Target, a bacterial DUF2493 domain-containing protein: MPARVIVAGSRSFNDGAHLAWSLDRLLARLDQETIILSGGARGADTLGERYAVDRGLSLMREPADWDRYGRAAGMIRNQHMSFLASHLVAFWDGTSPGTRAMIEIARNDRLQVRVVPT

Starting antibody Fv (each chain numbered sequentially; H: marks heavy-chain residues, L: light-chain residues, and target residues have no prefix): VH: EVQLVESGPALVKPTQTLTLTCSFSGFSSHSGIRMISWIRQPPGKALEWLALIDAGPNKQYITYSSSLKTRLTISKDTSKSQVVLTMTNMDPVDTATYYCARVVQIVSDGTYFDALWGRGTLVTVSS VL: QPVLTQPPSASGTPGQRVTISCSGSSSYIGRYSVSWYQQVPGTAPKLLIYGNDFRPSGVPDRFSGSKSATSASLAISGLQSEDEADYYCAASDESNPNAQVFGGGTKLTVL

Structure prediction before any mutation:
């Protein structure tokens, strides 16, 4: 019933004001209560969590299990997030391969995807 | 800017009922304000948790401090961005600053925390 | 009575690292995430740490949290004069996870 919105982007993305402004506008179009999904990585993931806390939104944290899955942990976590979610908002510079992969997973799972150029 | 504002009487006589309102501003109409807590602090003393309301779309869950539960009622006005706390049979020991806070949950691990606090309102209980 | 115990006071000098503890039973602290709040005298509390060790917007990275089975800790590195405040830990009540318990608070003095 609530919209489950993944917030993703590069680990180097650090413009929290841009993220907050973009999410305020995009989420205002939703008719639903919103839960923010975070992968727990640096950058956009962390800023998305802070946005949720600042706005009093519920969080779902899905950190990668690096100890169990090694280098595959990020991809496995991204696939699990896409399974749980209804929307993706990606802050993407057009080049980050991790963010590209997340966008592709979400589109294949038919999530509603919004890419915010950075 | 997102804000919470407590409102209510500054002075209450012993035995009277205190009614406090927590109002929200700066939130979008679609973000929903689901979970609100009340906390008090007597002058110079520690924080004391009072109550939580979790007003989900289908069901409300209300939890009170076990020591005060017979005196407390919390409700949310579904037509307003307001939560109301009522505390009966006030006594001078209930003199405190009363805060409301927006609670955030981490659904995946069940954690709750008081993310955004109002500035508080001092309630003095005296003849 | 609070089930979360904090030292009533702590002190340090600018530049030092200070640690404030929050103790409870092993089934209590080990089960639930801890949050920390800063209260500058005369102001409302402010969220400092959530989920044991995560910082919200506007909290400097010199604030950090950690948790073991029986205790949680707030560390402040590079202590500054504006860090002089009261600090509270909080966690869910063991018997009812929707209820919260605050620690008794720690008054931090910056010498």
């Amino acid at each position: 019933m609530p919209a489950r919105v993944i917030v993703a982007g590069s680990r180097s993305f650090n413009d929290g004001a841009h993220l907050a402004w973009s999410l305020d506008r995009l989420l205002a179009r939703l008719d639903q209560e919103t839960i923010i999904l975070s992968g727990g990585a640096r950058g956009a993931d962390t800023l998305g969590e802070r946005y949720a806390v600042d706005r009093g939104l519920s969080l779902m944290r899905e950190p990668a299990d690096w100890d169990r899955y090694g280098r595959a942990a990020g991809m496995i976590r991204n696939q699990h997030m896409s399974f749980l979610a209804s929307h993706l908002v990606a802050f993407w510079d057009g080049t980050s391969p991790g963010t590209r992969a997340m966008i592709e997973i979400a589109r294949n799972d038919r999530l509603q995807v919004r890419v915010v150029p950075t | 800017e997102v804000q919470l504002v407590e409102s209510g009487p500054a002075l209450v006589k012993p035995t009277q009922t205190l009614t406090l309102t927590c109002s929200f501003s700066g939130f979008s109409s679609h973000s929903g304000i689901r979970m609100i807590s009340w906390i008090r602090q007597p002058p110079g003393k520690a924080l004391e948790w009072l109550a939580l309301i979790d007003a989900g779309p289908n069901k409300q869950y209300i939890t009170y401090s076990s020591s005060l539960k017979t005196r407390l009622t919390i409700s949310k006005d579904t037509s307003k961005s307001q939560v109301v706390l009522t505390m009966t049979n006030m006594d001078p020991v209930d003199t405190a600053t009363y805060y409301c806070a927006r609670v955030v949950q981490i659904v995946s691990d069940g954690t709750y925390f008081d993310a955004l606090w109002g500035r508080g309102t001092l309630v003095t209980v005296s003849s | 009575q609070p089930v979360l115990t904090q030292p009533p006071s702590a002190s340090g000098t600018p530049g030092q690292r200070v640690t404030i503890s929050c103790s409870g039973s092993s089934s209590y602290i080990g089960r639930y995430s801890v949050s920390w709040y800063q209260q500058v005298p005369g102001t409302a509390p402010k969220l400092l740490i959530y989920g044991n060790d995560f910082r919200p917007s506007g909290v400097p990275d010199r604030f950090s949290g950690s948790k073991s089975a029986t205790s949680a800790s707030l560390a402040i590195s590079g202590l500054q004069s504006e860090d002089e405040a009261d600090y509270y830990c909080a966690a869910s009540d063991e018997s009812n996870p929707n209820a919260q318990v605050f620690g008794g608070g720690t008054k931090l003095t910056v010498l």

All structures and binding effects here were predicted by computation, and none was measured in an experiment.

## Candidate 1: light-chain framework and CDR-L2

The first mutations were L:Y50→V/L:S57→E. The framework tyrosine hydrogen-bonded to E49 and rested against V53, while the CDR-L2 serine hydrogen-bonded to D54 on the same target helix.

Predicted affinity fell, and the complex could not be modelled reliably. Valine has neither tyrosine's reach nor its hydroxyl, and glutamate would put a negative charge beside D54, so either could have been responsible. The starting design remained the incumbent.

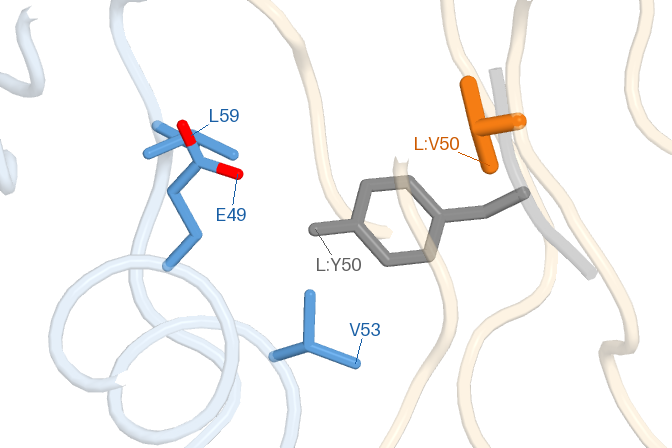
L:Y50→V near E49, V53 and L59, with the old side chain gray, the new one orange and target residues blue. The close-ups each come from a single predicted structure, whose polar contacts are dashed; some don't hold up in repeat predictions, and the text doesn't count them.

## Candidate 2: two hydrophobic residues of CDR-H3

In H:V107→G/H:F113→S, the valine had formed a backbone hydrogen bond with strand residue L59 and leaned on M60. The phenylalanine had covered V53.

The calculation strongly disfavored the pair and found no dependable binding geometry. Both mutations removed nonpolar surface, and glycine may also have loosened the backbone that paired with the target strand.

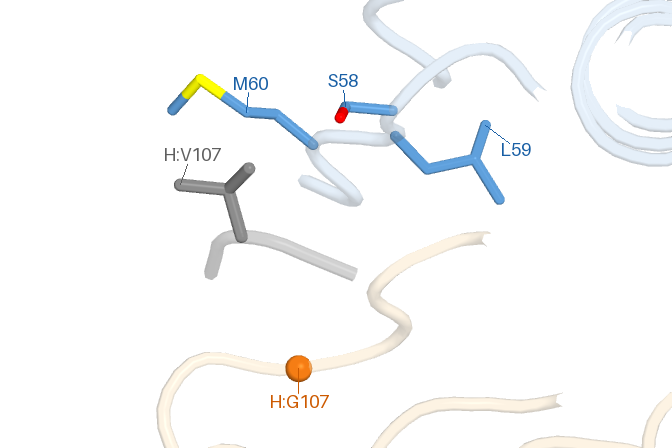
H:V107→G with S58, L59 and M60, overlaid on the earlier design's pose.

## Candidate 3: a serine and a proline

H:S108→Q/L:P56→D replaced a CDR-H3 serine hydrogen-bonded to the backbone of R61 and a CDR-L2 proline that grazed R50 and V53.

Predicted affinity decreased sharply, leaving the binding mode uncertain. Glutamine may have been too long to reproduce serine's close backbone contact, or losing proline may have relaxed CDR-L2.

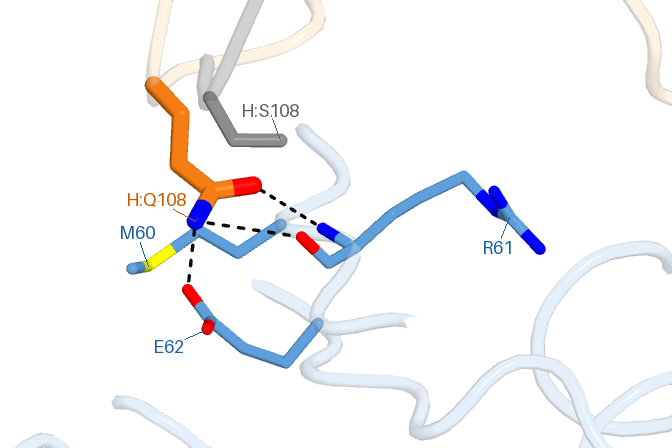
H:S108→Q beside M60, R61 and E62.

## Candidate 4: larger side chains in three loops

Next came H:P57→Q/H:S108→R/H:L116→F/L:S57→Y. The CDR-H2 proline had brushed M1 and E33, and the leucine had no consistent target contact. The two serines had supplied hydrogen bonds to the R61 backbone and D54.

The set was predicted to be very harmful, and no credible pose emerged. Bulky replacements plausibly disrupted both short hydrogen bonds, with arginine also adding positive charge near R61, but the four effects could not be separated.

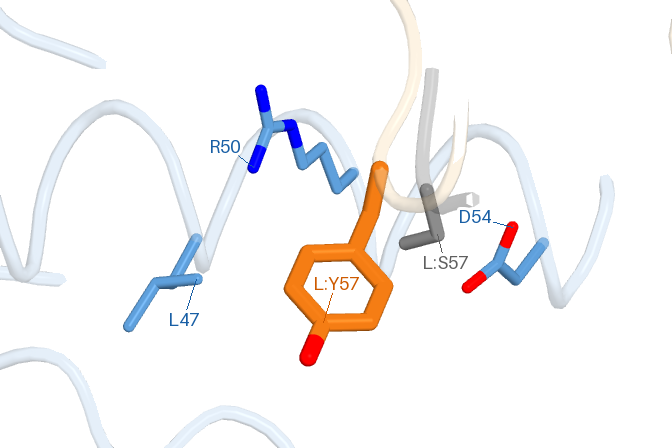
L:S57→Y with L47, R50 and D54, superimposed on the earlier design's pose.

## Candidate 5: the CDR-H1 arginine

H:R34→T altered a residue that formed a salt bridge with E33, in a target loop.

This mutation alone was predicted to destabilize the complex severely, and the antibody's placement became unreliable. Short, neutral threonine could not replace the ion pair, which suggested that positive charge near E33 helped anchor the binder.

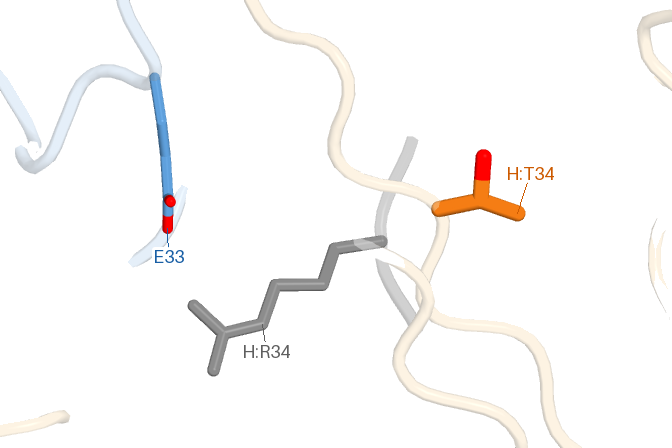
H:R34→T opposite E33.

## Candidate 6: CDR-H1 and the framework tyrosine

H:S31→A/L:Y50→R combined a serine that only skimmed L57 with the tyrosine that engaged E49 and V53.

Predicted affinity dropped steeply, with no trustworthy model of the complex. Arginine could in principle pair with E49, but would be a poor substitute for a ring against V53. Together with candidate 1, this hinted that the site needed both aromatic surface and a hydroxyl, although tyrosine was never mutated alone.

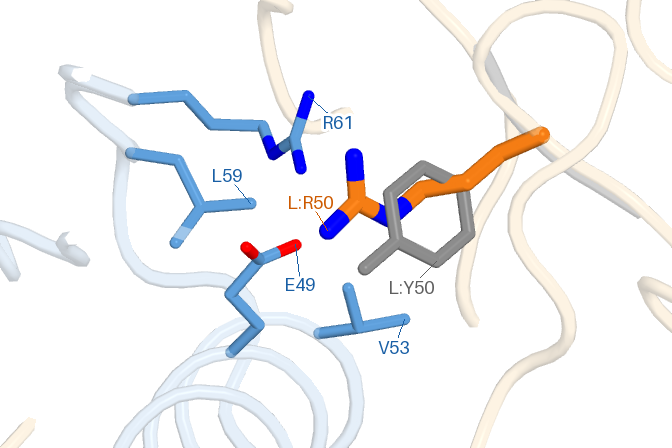
L:Y50→R among E49, V53, L59 and R61, placed on the earlier design's pose.

## Candidate 7: along CDR-H3

The mutations were H:V103→T/H:Q105→H/H:I106→W/H:S108→E. In that order, the original residues lightly touched G56, bonded backbone to backbone with L59, lay against R61 and hydrogen-bonded to the R61 backbone.

The combination was heavily disfavored by the calculation, which could not settle on a pose. Tryptophan and glutamate may have crowded the strand around R61, outweighing any attraction to its charge.

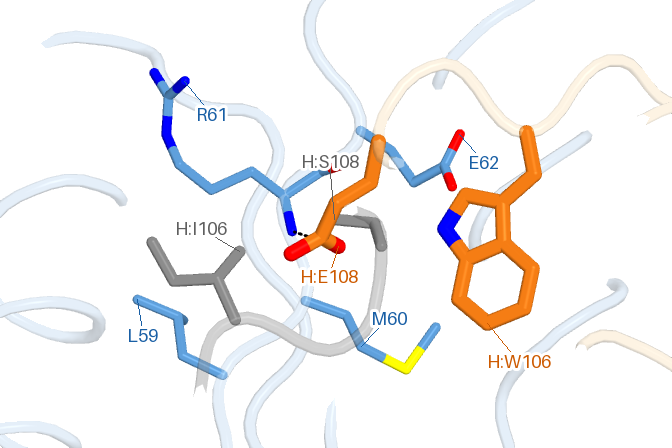
H:S108→E and H:I106→W alongside L59, M60, R61 and E62.

## Candidate 8: the CDR-H3 alanine

H:A115→T enlarged a residue that had made only marginal contact with V53.

Predicted affinity rose. Threonine packed against V53, and H:V104 gained contact with L57. H:R102 exchanged its hydrogen bond to the R55 backbone for bonds to the backbones of V53 and D54. The slightly larger side chain probably helped seat the loop against the end of the helix. This design became the incumbent.

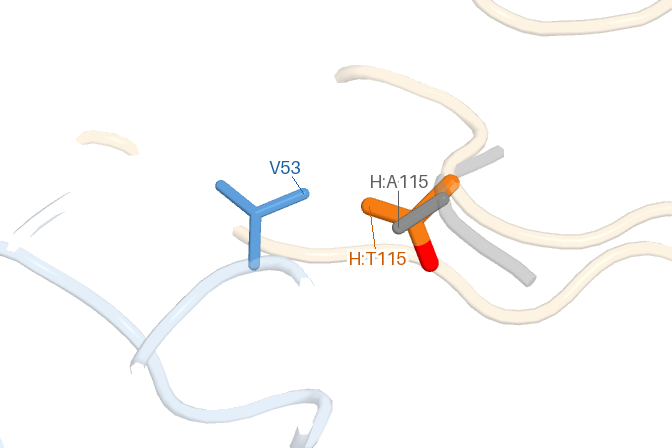
H:A115→T next to V53.

## Candidate 9: the CDR-H3 glutamine

H:Q105→H was now tested by itself, at a position that bonded to L59 through its backbone.

It was predicted to be harmless, with essentially unchanged affinity. Histidine preserved the bond, although H:V104 lost contact with L57. A main-chain interaction would explain this tolerance, and histidine was unlikely to have caused candidate 7's decline alone. The incumbent was kept.

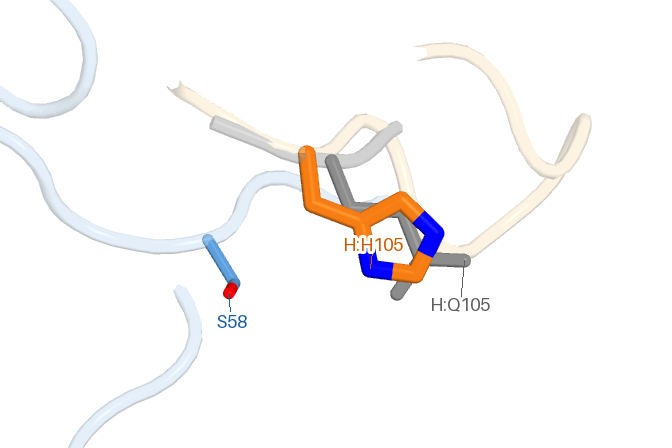
H:Q105→H near S58.

## Candidate 10: the valine facing the strand

H:V107→P changed the residue that combined a backbone hydrogen bond to L59 with side-chain contact to M60.

Predicted affinity decreased greatly, and no reliable pose remained. Proline is nonpolar but lacks an amide hydrogen and constrains the backbone, so it probably broke the pairing with the target strand.

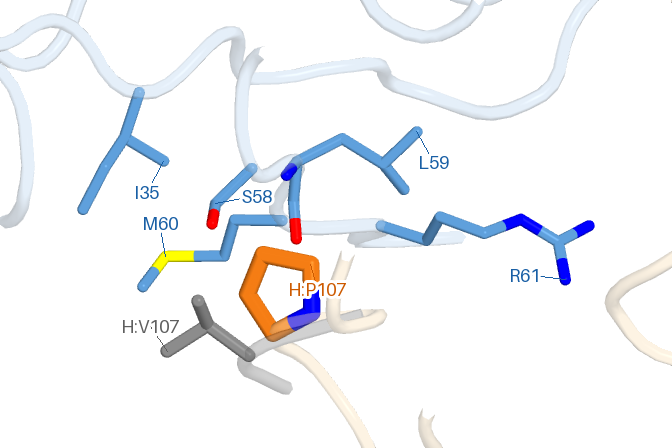
H:V107→P with I35, S58, L59, M60 and R61, overlaid on the earlier design's pose.

## Candidate 11: CDR-H1 and CDR-H3 together

In H:S31→N/H:V107→A/H:S108→F/H:F113→T, the first serine had grazed R55 and L57. The valine had engaged L59 and M60, the second serine the R61 backbone, and the phenylalanine V53.

These mutations were predicted to destabilize the complex markedly, and its geometry was unresolved. As in candidate 2, two hydrophobic contacts were trimmed, while phenylalanine removed the hydroxyl at H:108. Any of these losses could have contributed.

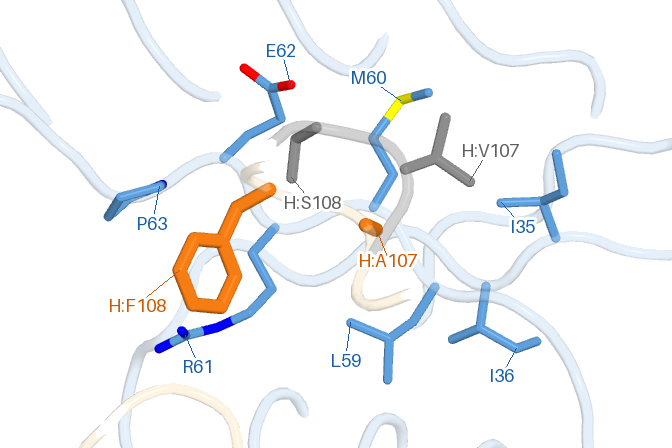
H:V107→A and H:S108→F with I35, I36 and L59 through P63, superimposed on the earlier design's pose.

## Candidate 12: two hydroxyl side chains

H:S108→D/H:T115→S involved the serine bonded to the R61 backbone and the threonine resting on V53.

Predicted affinity fell. Aspartate nevertheless kept the backbone bond and added a salt bridge with R61, while H:V107 gained contacts with I35 and L59. Serine made only faint contact with V53, and H:V104 lost L57. Reduced packing or the cost of desolvating aspartate may have offset the gains; the contacts did not settle which. The incumbent stood.

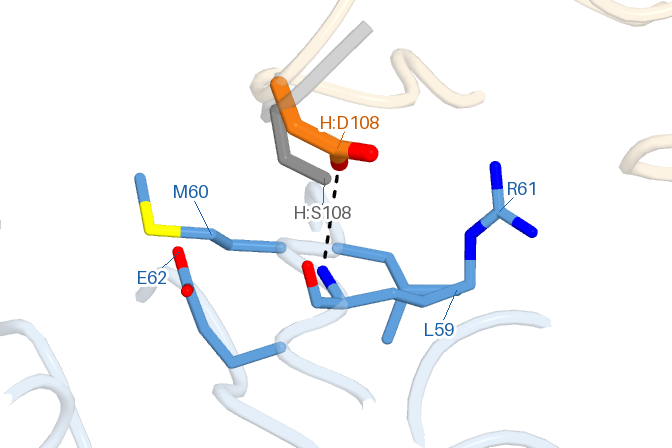
H:S108→D beside L59, M60, R61 and E62.

## Candidate 13: CDR-H2, CDR-H3 and CDR-L2

The next set was H:G56→N/H:V103→S/H:Q105→H/L:F54→M. The glycine had brushed E33, the valine had no persistent contact, the glutamine bonded to the L59 backbone, and the phenylalanine lay against E49 and R61.

The calculation favored this candidate, and all four mutations passed into the new incumbent. Methionine contacted T46 and R61, histidine kept the L59 bond, and neither asparagine nor serine steadily touched the target. Elsewhere, H:K59 gained a salt bridge with E33 and H:F113 reached L59, while H:V104 lost L57. The added ion pair or methionine's flexible fit may have helped, but no single mutation could be credited.

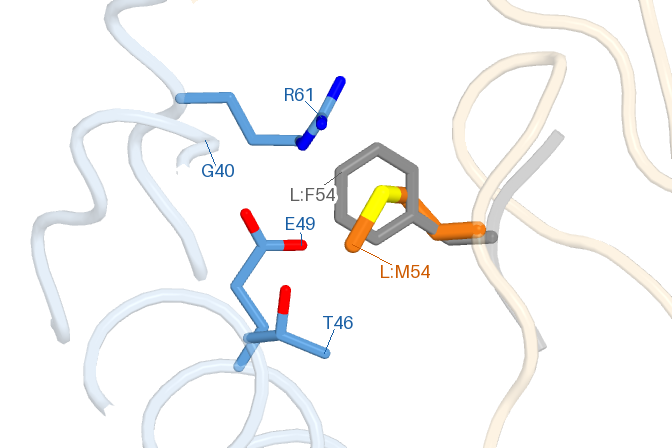
L:F54→M among G40, T46, E49 and R61.

## Candidate 14: CDR-H3 and CDR-L3

In H:H105→R/H:T115→D/L:A99→P/L:Q100→A, the histidine had bonded to the L59 backbone and the threonine had contacted V53. Neither CDR-L3 residue had engaged the target consistently.

The set was predicted to be harmful and was dropped. Arginine and aspartate preserved the L59 and V53 contacts, CDR-L3 still made no steady contact at these positions, and H:V107 gained I35. However, H:R34 lost its packing and salt bridge with E33. That loss, or a charge against nonpolar V53, could explain the decline.

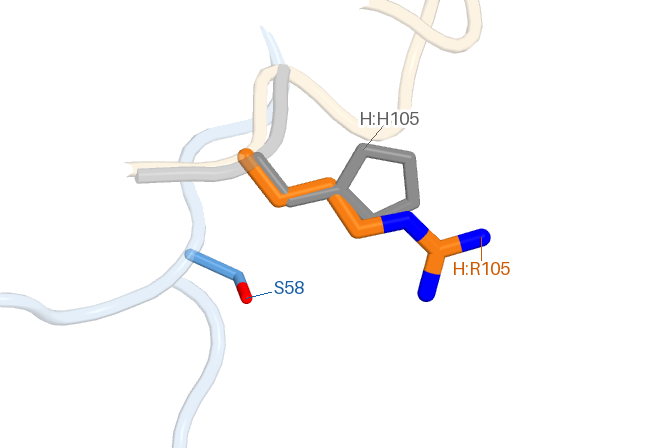
H:H105→R near S58.

## Candidate 15: a histidine and a threonine

H:H30→V/H:T115→S replaced a CDR-H1 histidine lying against helix residues L27 and A28, along with the threonine on V53.

Predicted affinity increased, and both mutations were retained. Valine contacted D24 and L27, serine only grazed V53, and H:F113 lost L59. A compact nonpolar side chain may have suited the helix better than histidine, although it was not tested alone. Serine's presence here also cast suspicion on the aspartate in candidate 12, though the backgrounds differed.

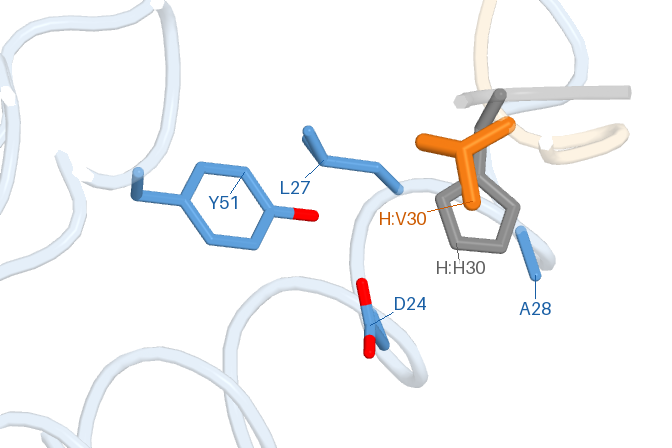
H:H30→V with D24, L27, A28 and Y51.

## What the predictions favor

Candidate 15 was the best overall, with a confidently modelled interface and predicted affinity far above that of the starting design. It carried H:H30→V/H:G56→N/H:V103→S/H:Q105→H/H:A115→S/L:F54→M.

Its sequence: VH: EVQLVESGPALVKPTQTLTLTCSFSGFSSVSGIRMISWIRQPPGKALEWLALIDANPNKQYITYSSSLKTRLTISKDTSKSQVVLTMTNMDPVDTATYYCARSVHIVSDGTYFDSLWGRGTLVTVSS VL: QPVLTQPPSASGTPGQRVTISCSGSSSYIGRYSVSWYQQVPGTAPKLLIYGNDMRPSGVPDRFSGSKSATSASLAISGLQSEDEADYYCAASDESNPNAQVFGGGTKLTVL

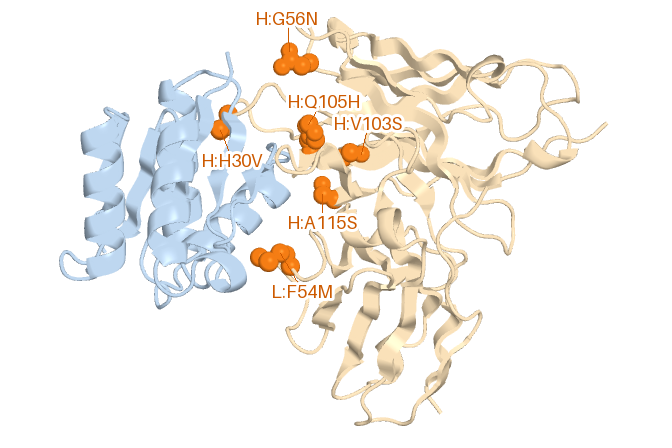
The whole final complex, with the target pale blue, the binder pale orange and side chains that differ from the start shown as orange spheres.

The predictions favored a CDR-H3 that paired with the L59–R61 strand. The backbone bonds from H:105 and H:107 were central: the former position accepted glutamine or histidine, while the latter did best with valine against I35, L59 and M60. At H:108, a small serine bonded to the R61 backbone was never bettered, though its replacements always came with other mutations.

On the adjoining helix, the favored designs covered V53 with the rings of H:F113 and L:Y50 and kept a small, neutral threonine or serine at H:115. Hydrogen bonds ran from L:Y50 to E49, L:S57 to D54, and H:R102 to the V53 and D54 backbones. Nonpolar H:V30 and L:M54 suited the surfaces at L27 and R61. E33 called for positive charge: H:K59 supplied the final salt bridge, but the earlier result argued for keeping H:R34 too.

The calculations argued most clearly against proline at H:107 and against replacing H:R34 with a short neutral residue. More tentatively, they disfavored bulk at H:108, loss of the rings over V53, and adding a charge merely because an opposite one lay nearby.